Client: A tryptophan sits in one loop of this site, with arginines close by. The target is a bacterial DUF488 domain-containing protein, and I have a 65-residue minibinder for it.

Target sequence: MQSIAMIRIKRTYDPPARTDGRRFLVERLWPRGVKKEEMEMHAWIKEVAPSTPLRQWYGHEPERWPEFRRRYEKELSENEAAWAPILEAARKGPITLLFSARDTERNSAVVLRDFLERRVSRTKRIETKASRRGSSSAVHARGRTAMVSKGHHSARH

Starting binder: MEDVDFSNEENKPLVVDVIEYIYEMYIDLFPTYKEAREFFDKVVKKDEELRIFFAEEVLKGYQGE

A model of the two together, with the target as the first chain:
Amino acid sequence: MQSIAMIRIKRTYDPPARTDGRRFLVERLWPRGVKKEEMEMHAWIKEVAPSTPLRQWYGHEPERWPEFRRRYEKELSENEAAWAPILEAARKGPITLLFSARDTERNSAVVLRDFLERRVSRTKRIETKASRRGSSSAVHARGRTAMVSKGHHSARH
Amino acid sequence: MEDVDFSNEENKPLVVDVIEYIYEMYIDLFPTYKEAREFFDKVVKKDEELRIFFAEEVLKGYQGE
């Protein structure tokens, strides 16, 4: 089964593209050197960023990356209000998560993208399998939607 | 801006963000996060002008500046 990835990540310093779709800044701090009037984005959702204690513990230590990912996923699972608007947008079309980190492979946006990709697919499958009684006589038929794409965020500049 | 007491526990979130700012913005000087943290601990905390400068940069970042 083939699917098209709907969630990209990109550094805030890289040029916007029409293929970006809706653009969400998912950092606590506004990117330095970028004026608000120059930033093309749909929303700044700083509440989705990793907690201060988690970031302090991580310290950008590569050996801590697997545990950072696990802990940040736990924070996200307990903070649906923050990412719900992003997930809703991802279901409607392409989106891009904007990040500022210099490490393009080990950052919070990578974790958030993977986290949301799983939920886009899972929710659509639940909707397909949901039964509707009493309020509908129509057949419950919905097309499949699935994502197979892995995070592909190789640009560091 | 007034001086900032980075030893005050109430300022810990700001301290974490200042170290992050140093790490992310001064890549040529601090290739690792540990080096940025050491610069913060040994130099920035002890220098009023640097405490004010970095605190201002991060506070602007909270406001979208």

Consultant: That is the target's Trp30, and the site stretches from its loop past a helix bearing Arg55 to loops bearing His60 and Arg102. Every structure and outcome here is a prediction from modeled complexes, not a measurement. Each mutant is compared with the parent sequence, meaning the best binder so far.

Client: Does combining P13I, V16T, Y33M and K60S hurt binding?

Consultant: Yes, predicted binding suffers badly. In the parent, binder Val16 rests against target Thr52, Arg55 and Gln56, and binder Tyr33 against target Gly59 and His60. The other two positions only graze the target. The mutant has no reliable pose, so no single edit can be blamed.

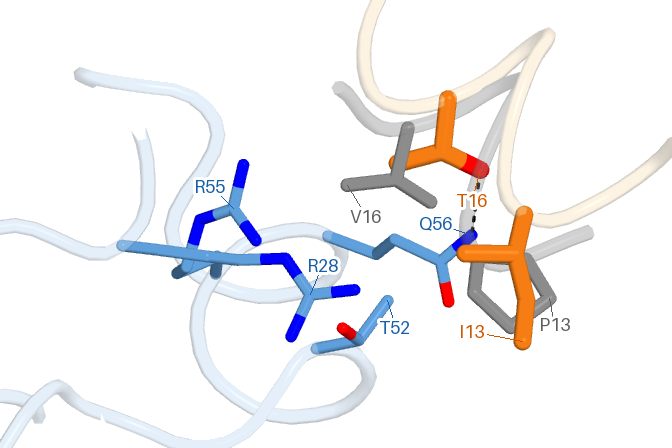
V16T and P13I near target Thr52, Arg55 and Gln56, with old side chains gray, new ones orange and target residues blue. The close-ups each come from a single predicted structure, whose polar contacts are dashed; some don't hold up in repeat predictions, and the text doesn't count them.

Client: Would V16P, Y23M, E57L and G64F be a gain or a loss?

Consultant: A large predicted loss, with no convincing complex. Proline may disrupt the binder's first helix, and methionine replaces the Tyr23 ring that lies against target His60 and Arg102.

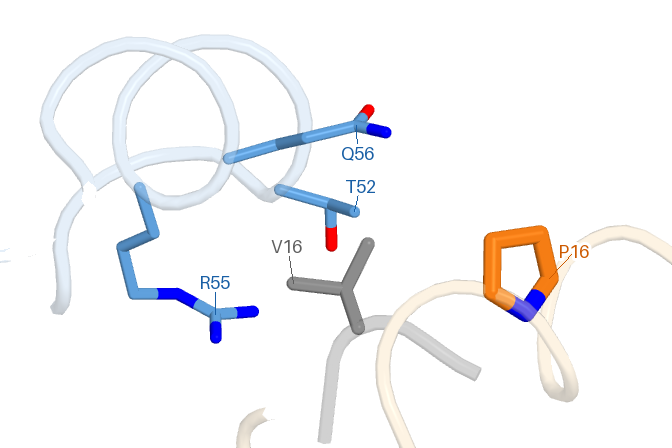
V16P laid onto the parent's pose, beside target Thr52, Arg55 and Gln56.

Client: What's the effect of D17S, M25L, Y33F and K60R?

Consultant: Negative, strongly so in the prediction, and the pose is uncertain. Serine cannot replace binder Asp17's salt bridges to target Arg28 and Arg55, a plausible cause among the four changes.

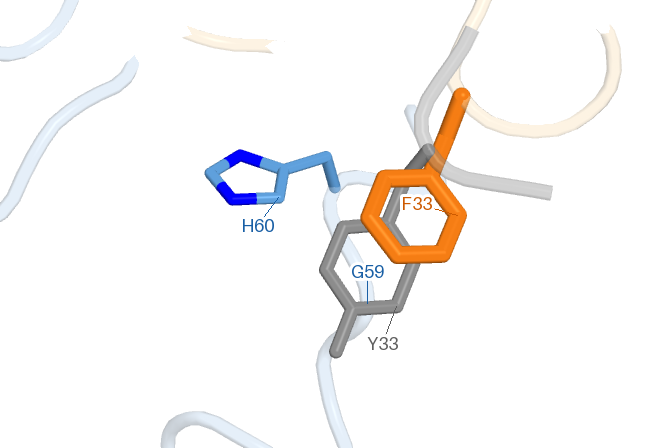
Y33F beside target Gly59 and His60.

Client: Does E65R hurt binding?

Consultant: No, it is predicted to help, so it enters the parent sequence. The binder's last residue keeps its backbone hydrogen bond to target Arg32, while binder Gln63 loses one to target Lys36. Those contacts don't explain the improvement.

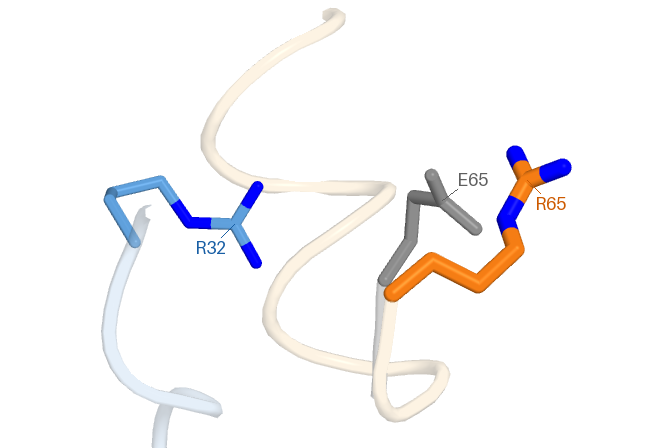
E65R beside target Arg32.

Client: Would Y23W with M25F be a gain or a loss?

Consultant: A predicted loss. Binder Trp23 keeps the tyrosine's contacts, and Phe25 reaches target Tyr13 as well as Arg32. But binder Glu24 loses its packing and hydrogen bond with target Arg102, so the bulkier rings may disturb their neighbor.

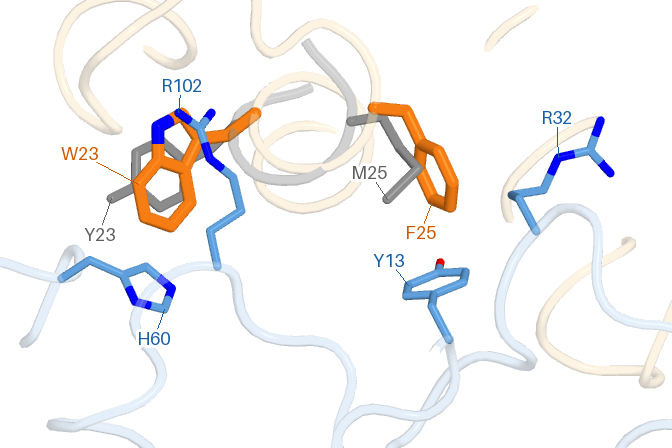
Y23W and M25F with target Tyr13, Arg32, His60 and Arg102.

Client: What's the effect of E20Q?

Consultant: Negative, as modeled. Both side chains, in the binder's first helix, touch and hydrogen-bond to target His60. With contacts unchanged, I infer that the negative charge is useful near this basic surface.

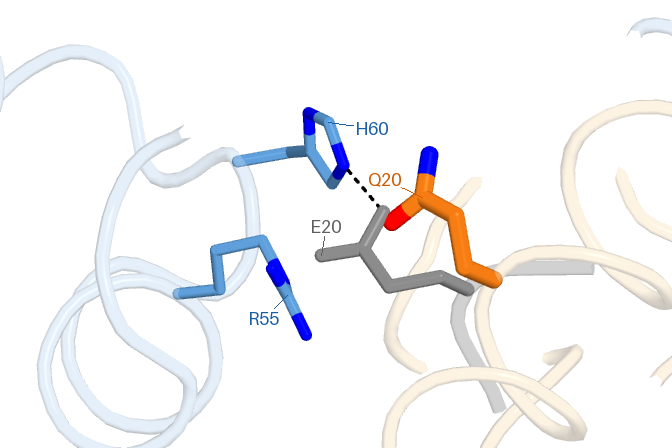
E20Q with target Arg55 and His60.

Client: Do K12R, V16A, E24M and Y62Q together hurt binding?

Consultant: Yes, the prediction is far worse and offers no dependable pose. Alanine shrinks binder Val16, methionine cannot reproduce Glu24's hydrogen bond to the target's Arg102 backbone, and glutamine removes the Tyr62 ring from target Leu29. Any of these could contribute.

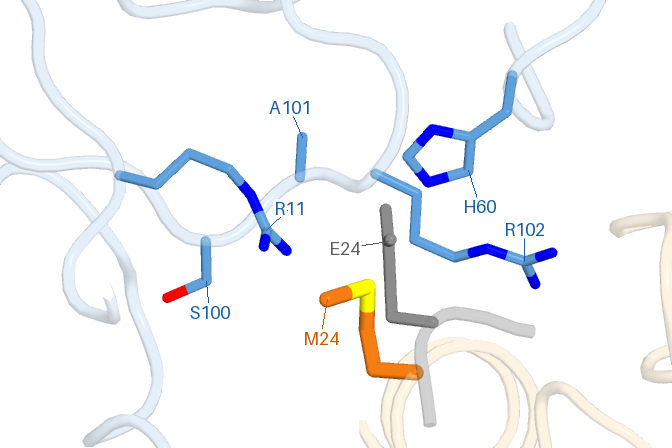
E24M near target His60, Ser100, Ala101 and Arg102.

Client: Is Y21K a gain or a loss?

Consultant: A large predicted loss. Binder Tyr21, in the first helix, lies against target Arg32, and with lysine no trustworthy pose emerges. This edit alone is responsible, though there are no new contacts to show why.

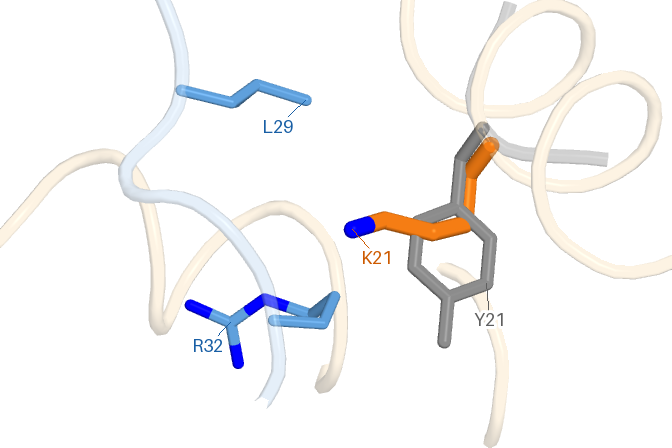
Y21K laid onto the parent's pose, near target Leu29 and Arg32.

Client: And Y33F with E57K?

Consultant: Negative, by a wide predicted margin. Binder Phe33 still meets target Gly59 and His60. However, Glu57 in the binder's third helix forms a salt bridge with target Arg32 in this parent, whereas lysine finds no stable partner. Binder Arg65 also loses its bond to that arginine. The charge reversal looks the likelier cause.

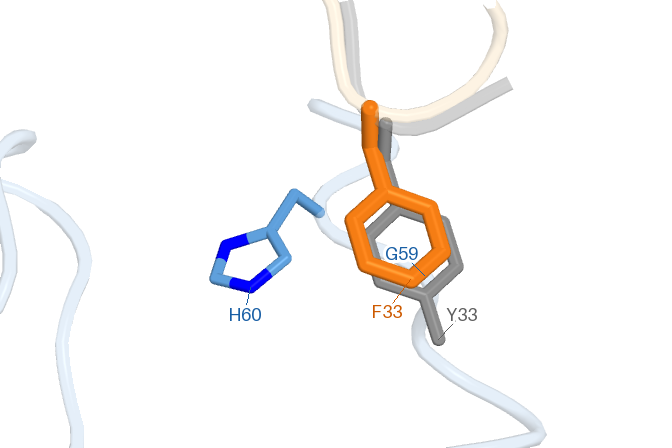
Y33F against target Gly59 and His60.

Client: Does P13A with M25E hurt binding?

Consultant: No, the pair is predicted to help, and both are carried forward. Binder Ala13 only brushes target Thr52, as proline does, and Glu25 takes over methionine's packing on target Arg32, though binder Arg65 loses its backbone bond there. Alanine may favor the helix and glutamate may complement the arginine, but their shares can't be separated.

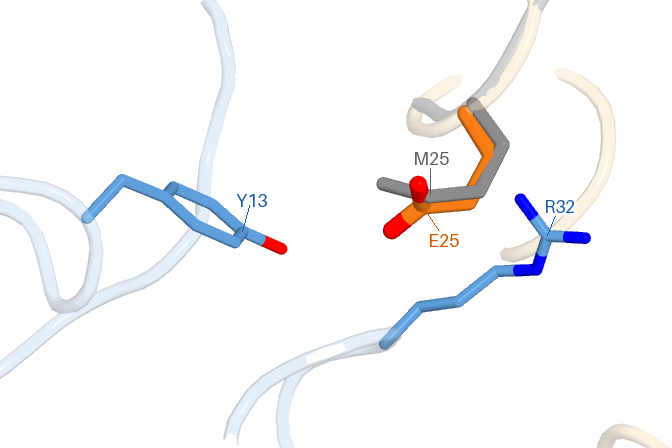
M25E with target Tyr13 and Arg32.

Client: Would D17I, Y23N, Y62K and Q63Y be a gain or a loss?

Consultant: A heavy predicted loss, without a credible pose. The binder gives up the acid that pairs with target Arg28 and Arg55, plus two rings that pack against the target, so several explanations compete.

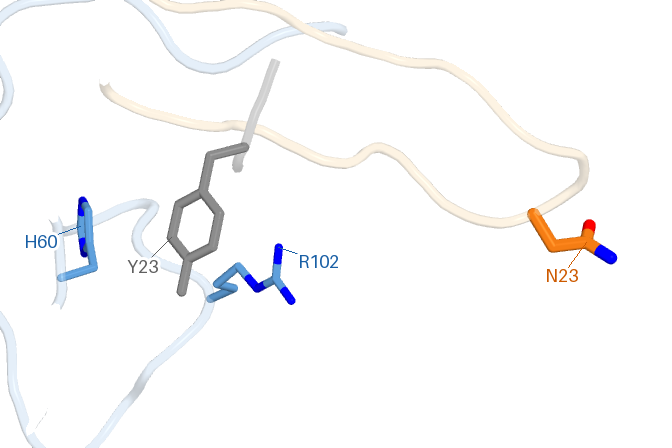
Y23N laid onto the parent's pose, beside target His60 and Arg102.

Client: How do V16I, E20D, E24K and I27A affect binding?

Consultant: Negatively, in the model, and the pose shifts. Binder Ile16 adds packing on target Arg55, Asp20 adds a salt bridge to it, and Ala27 still touches target Arg102. But binder Lys24 leaves target Ala101 and Arg102 for Ser100. The new contacts may not make up for that departure.

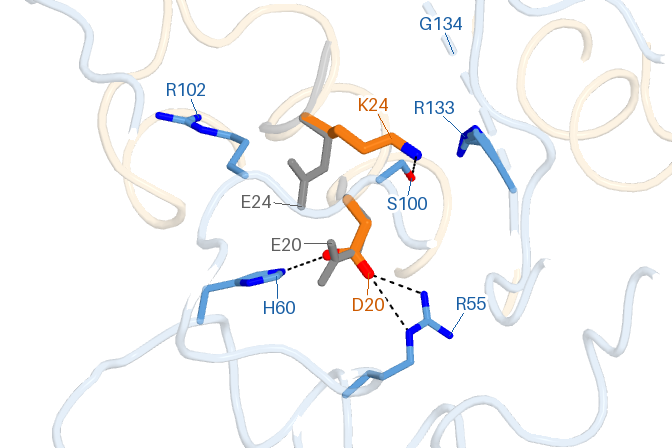
E24K and E20D, with the old binder laid onto the new pose, near target Arg55, His60, Ser100 and Arg102.

Client: Do Y21R, I27G, E48K and G64E hurt binding?

Consultant: No, predicted binding improves, and all four join the parent sequence. Where glycine in the binder's tail hardly touches the target, Glu64 nestles against target Trp30, Lys36, Met41 and Trp44 and forms a salt bridge with Lys36. Binder Arg65 now meets Trp30 too. Binder Arg21 trades tyrosine's contacts with target Arg32 for Leu29 and a hydrogen bond to the Trp30 backbone. Binder Gly27 mostly lets go of target Arg102, and position 48 makes no lasting contact either way. Glu64 is an attractive explanation, but it isn't tested alone.

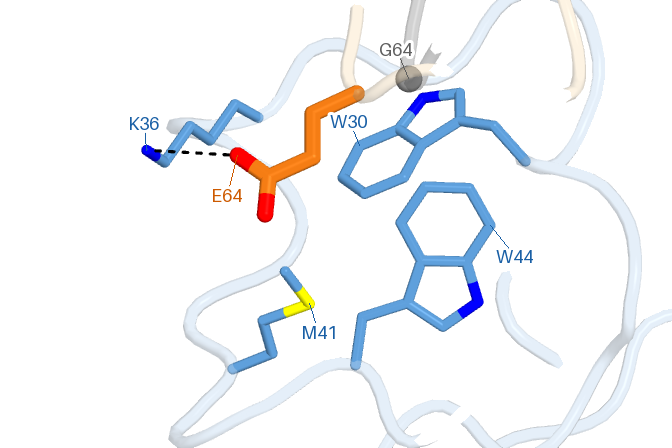
G64E among target Trp30, Lys36, Met41 and Trp44.

Client: Would A13I, D17E, E24L and F30L be a gain or a loss?

Consultant: A large predicted loss. Binder Ile13 gains packing on target Thr52, but Glu17 keeps only the Arg55 salt bridge, leaving Arg28 for Leu29, which binder Arg21 no longer touches. Binder Leu24 and Leu30 both lose hydrogen bonds with target Arg102. The loosened hold on two arginines probably matters.

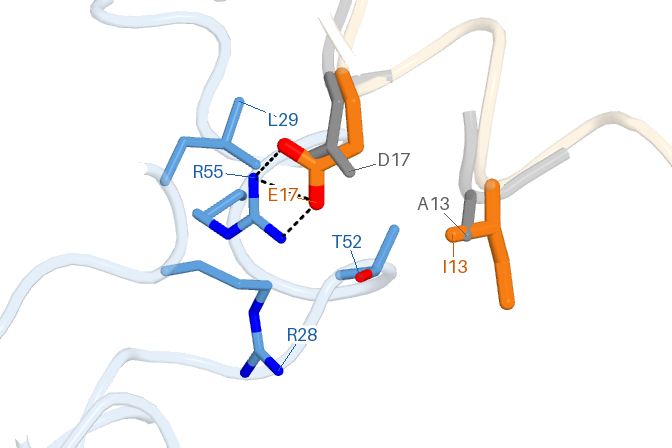
D17E and A13I with target Arg28, Leu29, Thr52 and Arg55.

Client: What's the effect of K12R with V58S?

Consultant: Negative, by prediction. Binder Arg12 reaches further than lysine, touching target Pro53 and hydrogen-bonding to Gln56. Binder Ser58, though, nearly loses valine's contact with target Leu29, and that hydrophobic packing may be worth more.

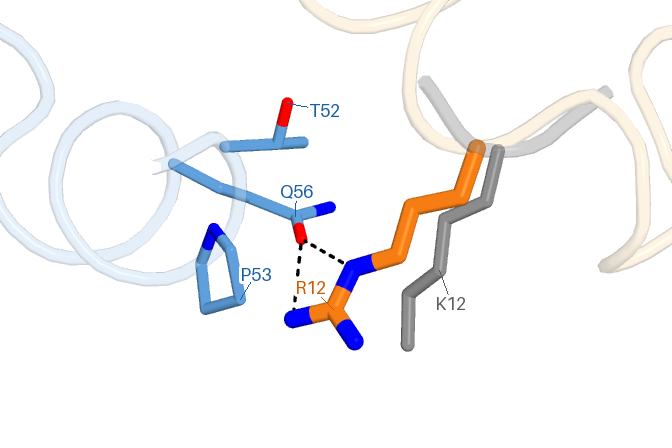
K12R with target Thr52, Pro53 and Gln56.

Client: Do E20I, E25K, Y33M and E64M hurt binding?

Consultant: Yes, severely in the prediction, with no settled pose. Three binder acids disappear: Glu20 at target His60, Glu64 at target Lys36, and Glu25, which in this parent hydrogen-bonds to target Tyr13 beside Arg32. Poorer charge matching is plausible, though Y33M could contribute.

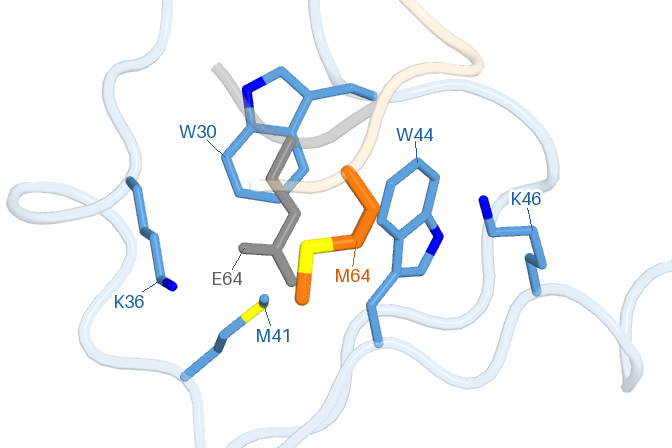
E64M laid onto the parent's pose, among target Trp30, Lys36, Met41 and Trp44.

Client: Is R21Q a gain or a loss?

Consultant: Neither one: predicted binding is about the same, and the parent sequence stays. Binder Gln21 rests on target Arg32 instead of engaging Leu29 and the Trp30 backbone, so arginine's particular contacts appear replaceable.

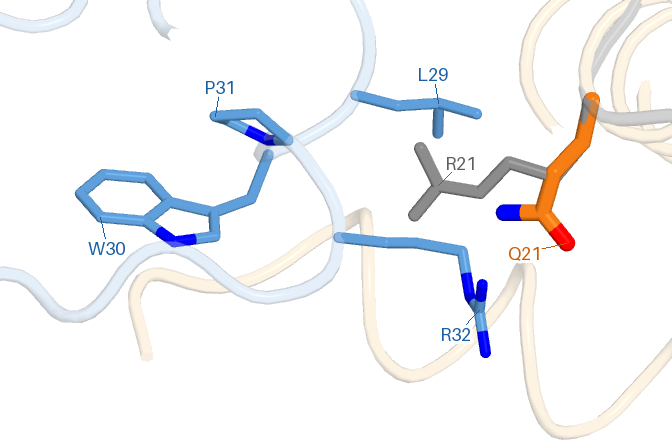
R21Q beside target Leu29, Trp30, Pro31 and Arg32.

Client: What about D17Q, R21M, Y23E and E57D?

Consultant: Negative, with a steep predicted drop and no reliable complex. Binder position 17 loses the charge facing target Arg28 and Arg55, position 23 loses its ring, and the shorter Asp57 may struggle to reach target Arg32. The causes remain entangled.

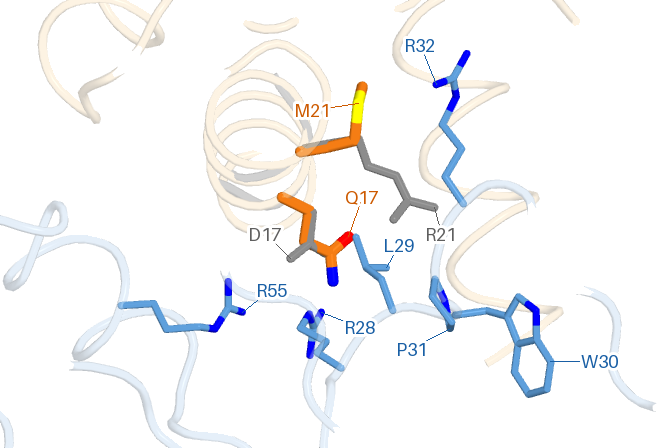
R21M and D17Q laid onto the parent's pose, near target Arg28, Leu29, Trp30, Arg32 and Arg55.

Client: Which design comes out best overall?

Consultant: The one carrying P13A, Y21R, M25E, I27G, E48K, G64E and E65R. It is predicted to bind far better than the starting binder, with a confidently modeled interface.

Final binder: MEDVDFSNEENKALVVDVIERIYEEYGDLFPTYKEAREFFDKVVKKDKELRIFFAEEVLKGYQER

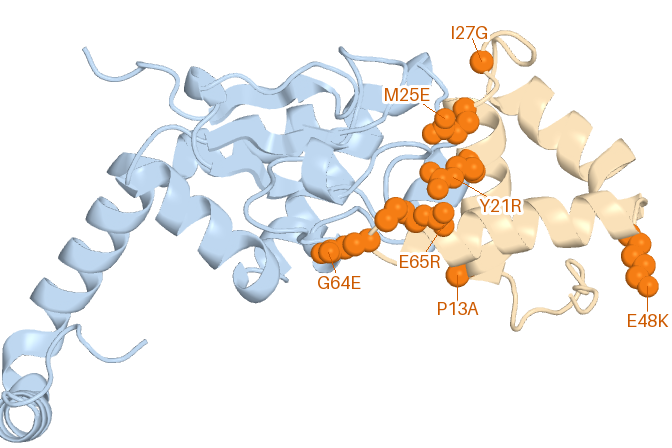
The final complex, with the target pale blue, the binder pale orange and side chains that differ from the start as orange spheres.

Client: So what does this target want from a binder?

Consultant: The predictions favor well-placed acids facing its basic residues: binder Asp17 at target Arg28 and Arg55, Glu20 at His60, Glu24 at the Arg102 backbone, Glu25 and Glu57 at Arg32, and Glu64 at Lys36 beside Trp30. Of these, only Glu20 is tested by a single edit.

They also favor keeping nonpolar and aromatic packing: binder Val16 against the target's Thr52 and Gln56, Tyr23 and Tyr33 around His60, and Val58 and Tyr62 on Leu29. Backbone hydrogen bonds complete the modeled interface, from binder Tyr23, Phe30 and Pro31 to target Arg102, and from binder Gly61 to target Trp30.

Binder position 21 accepts arginine or glutamine, while lysine fares very poorly in an earlier parent. The predictions argue against neutralizing or reversing the interface acids, and against accepting a new peripheral contact at the expense of those with target Arg28, Leu29 or Arg102.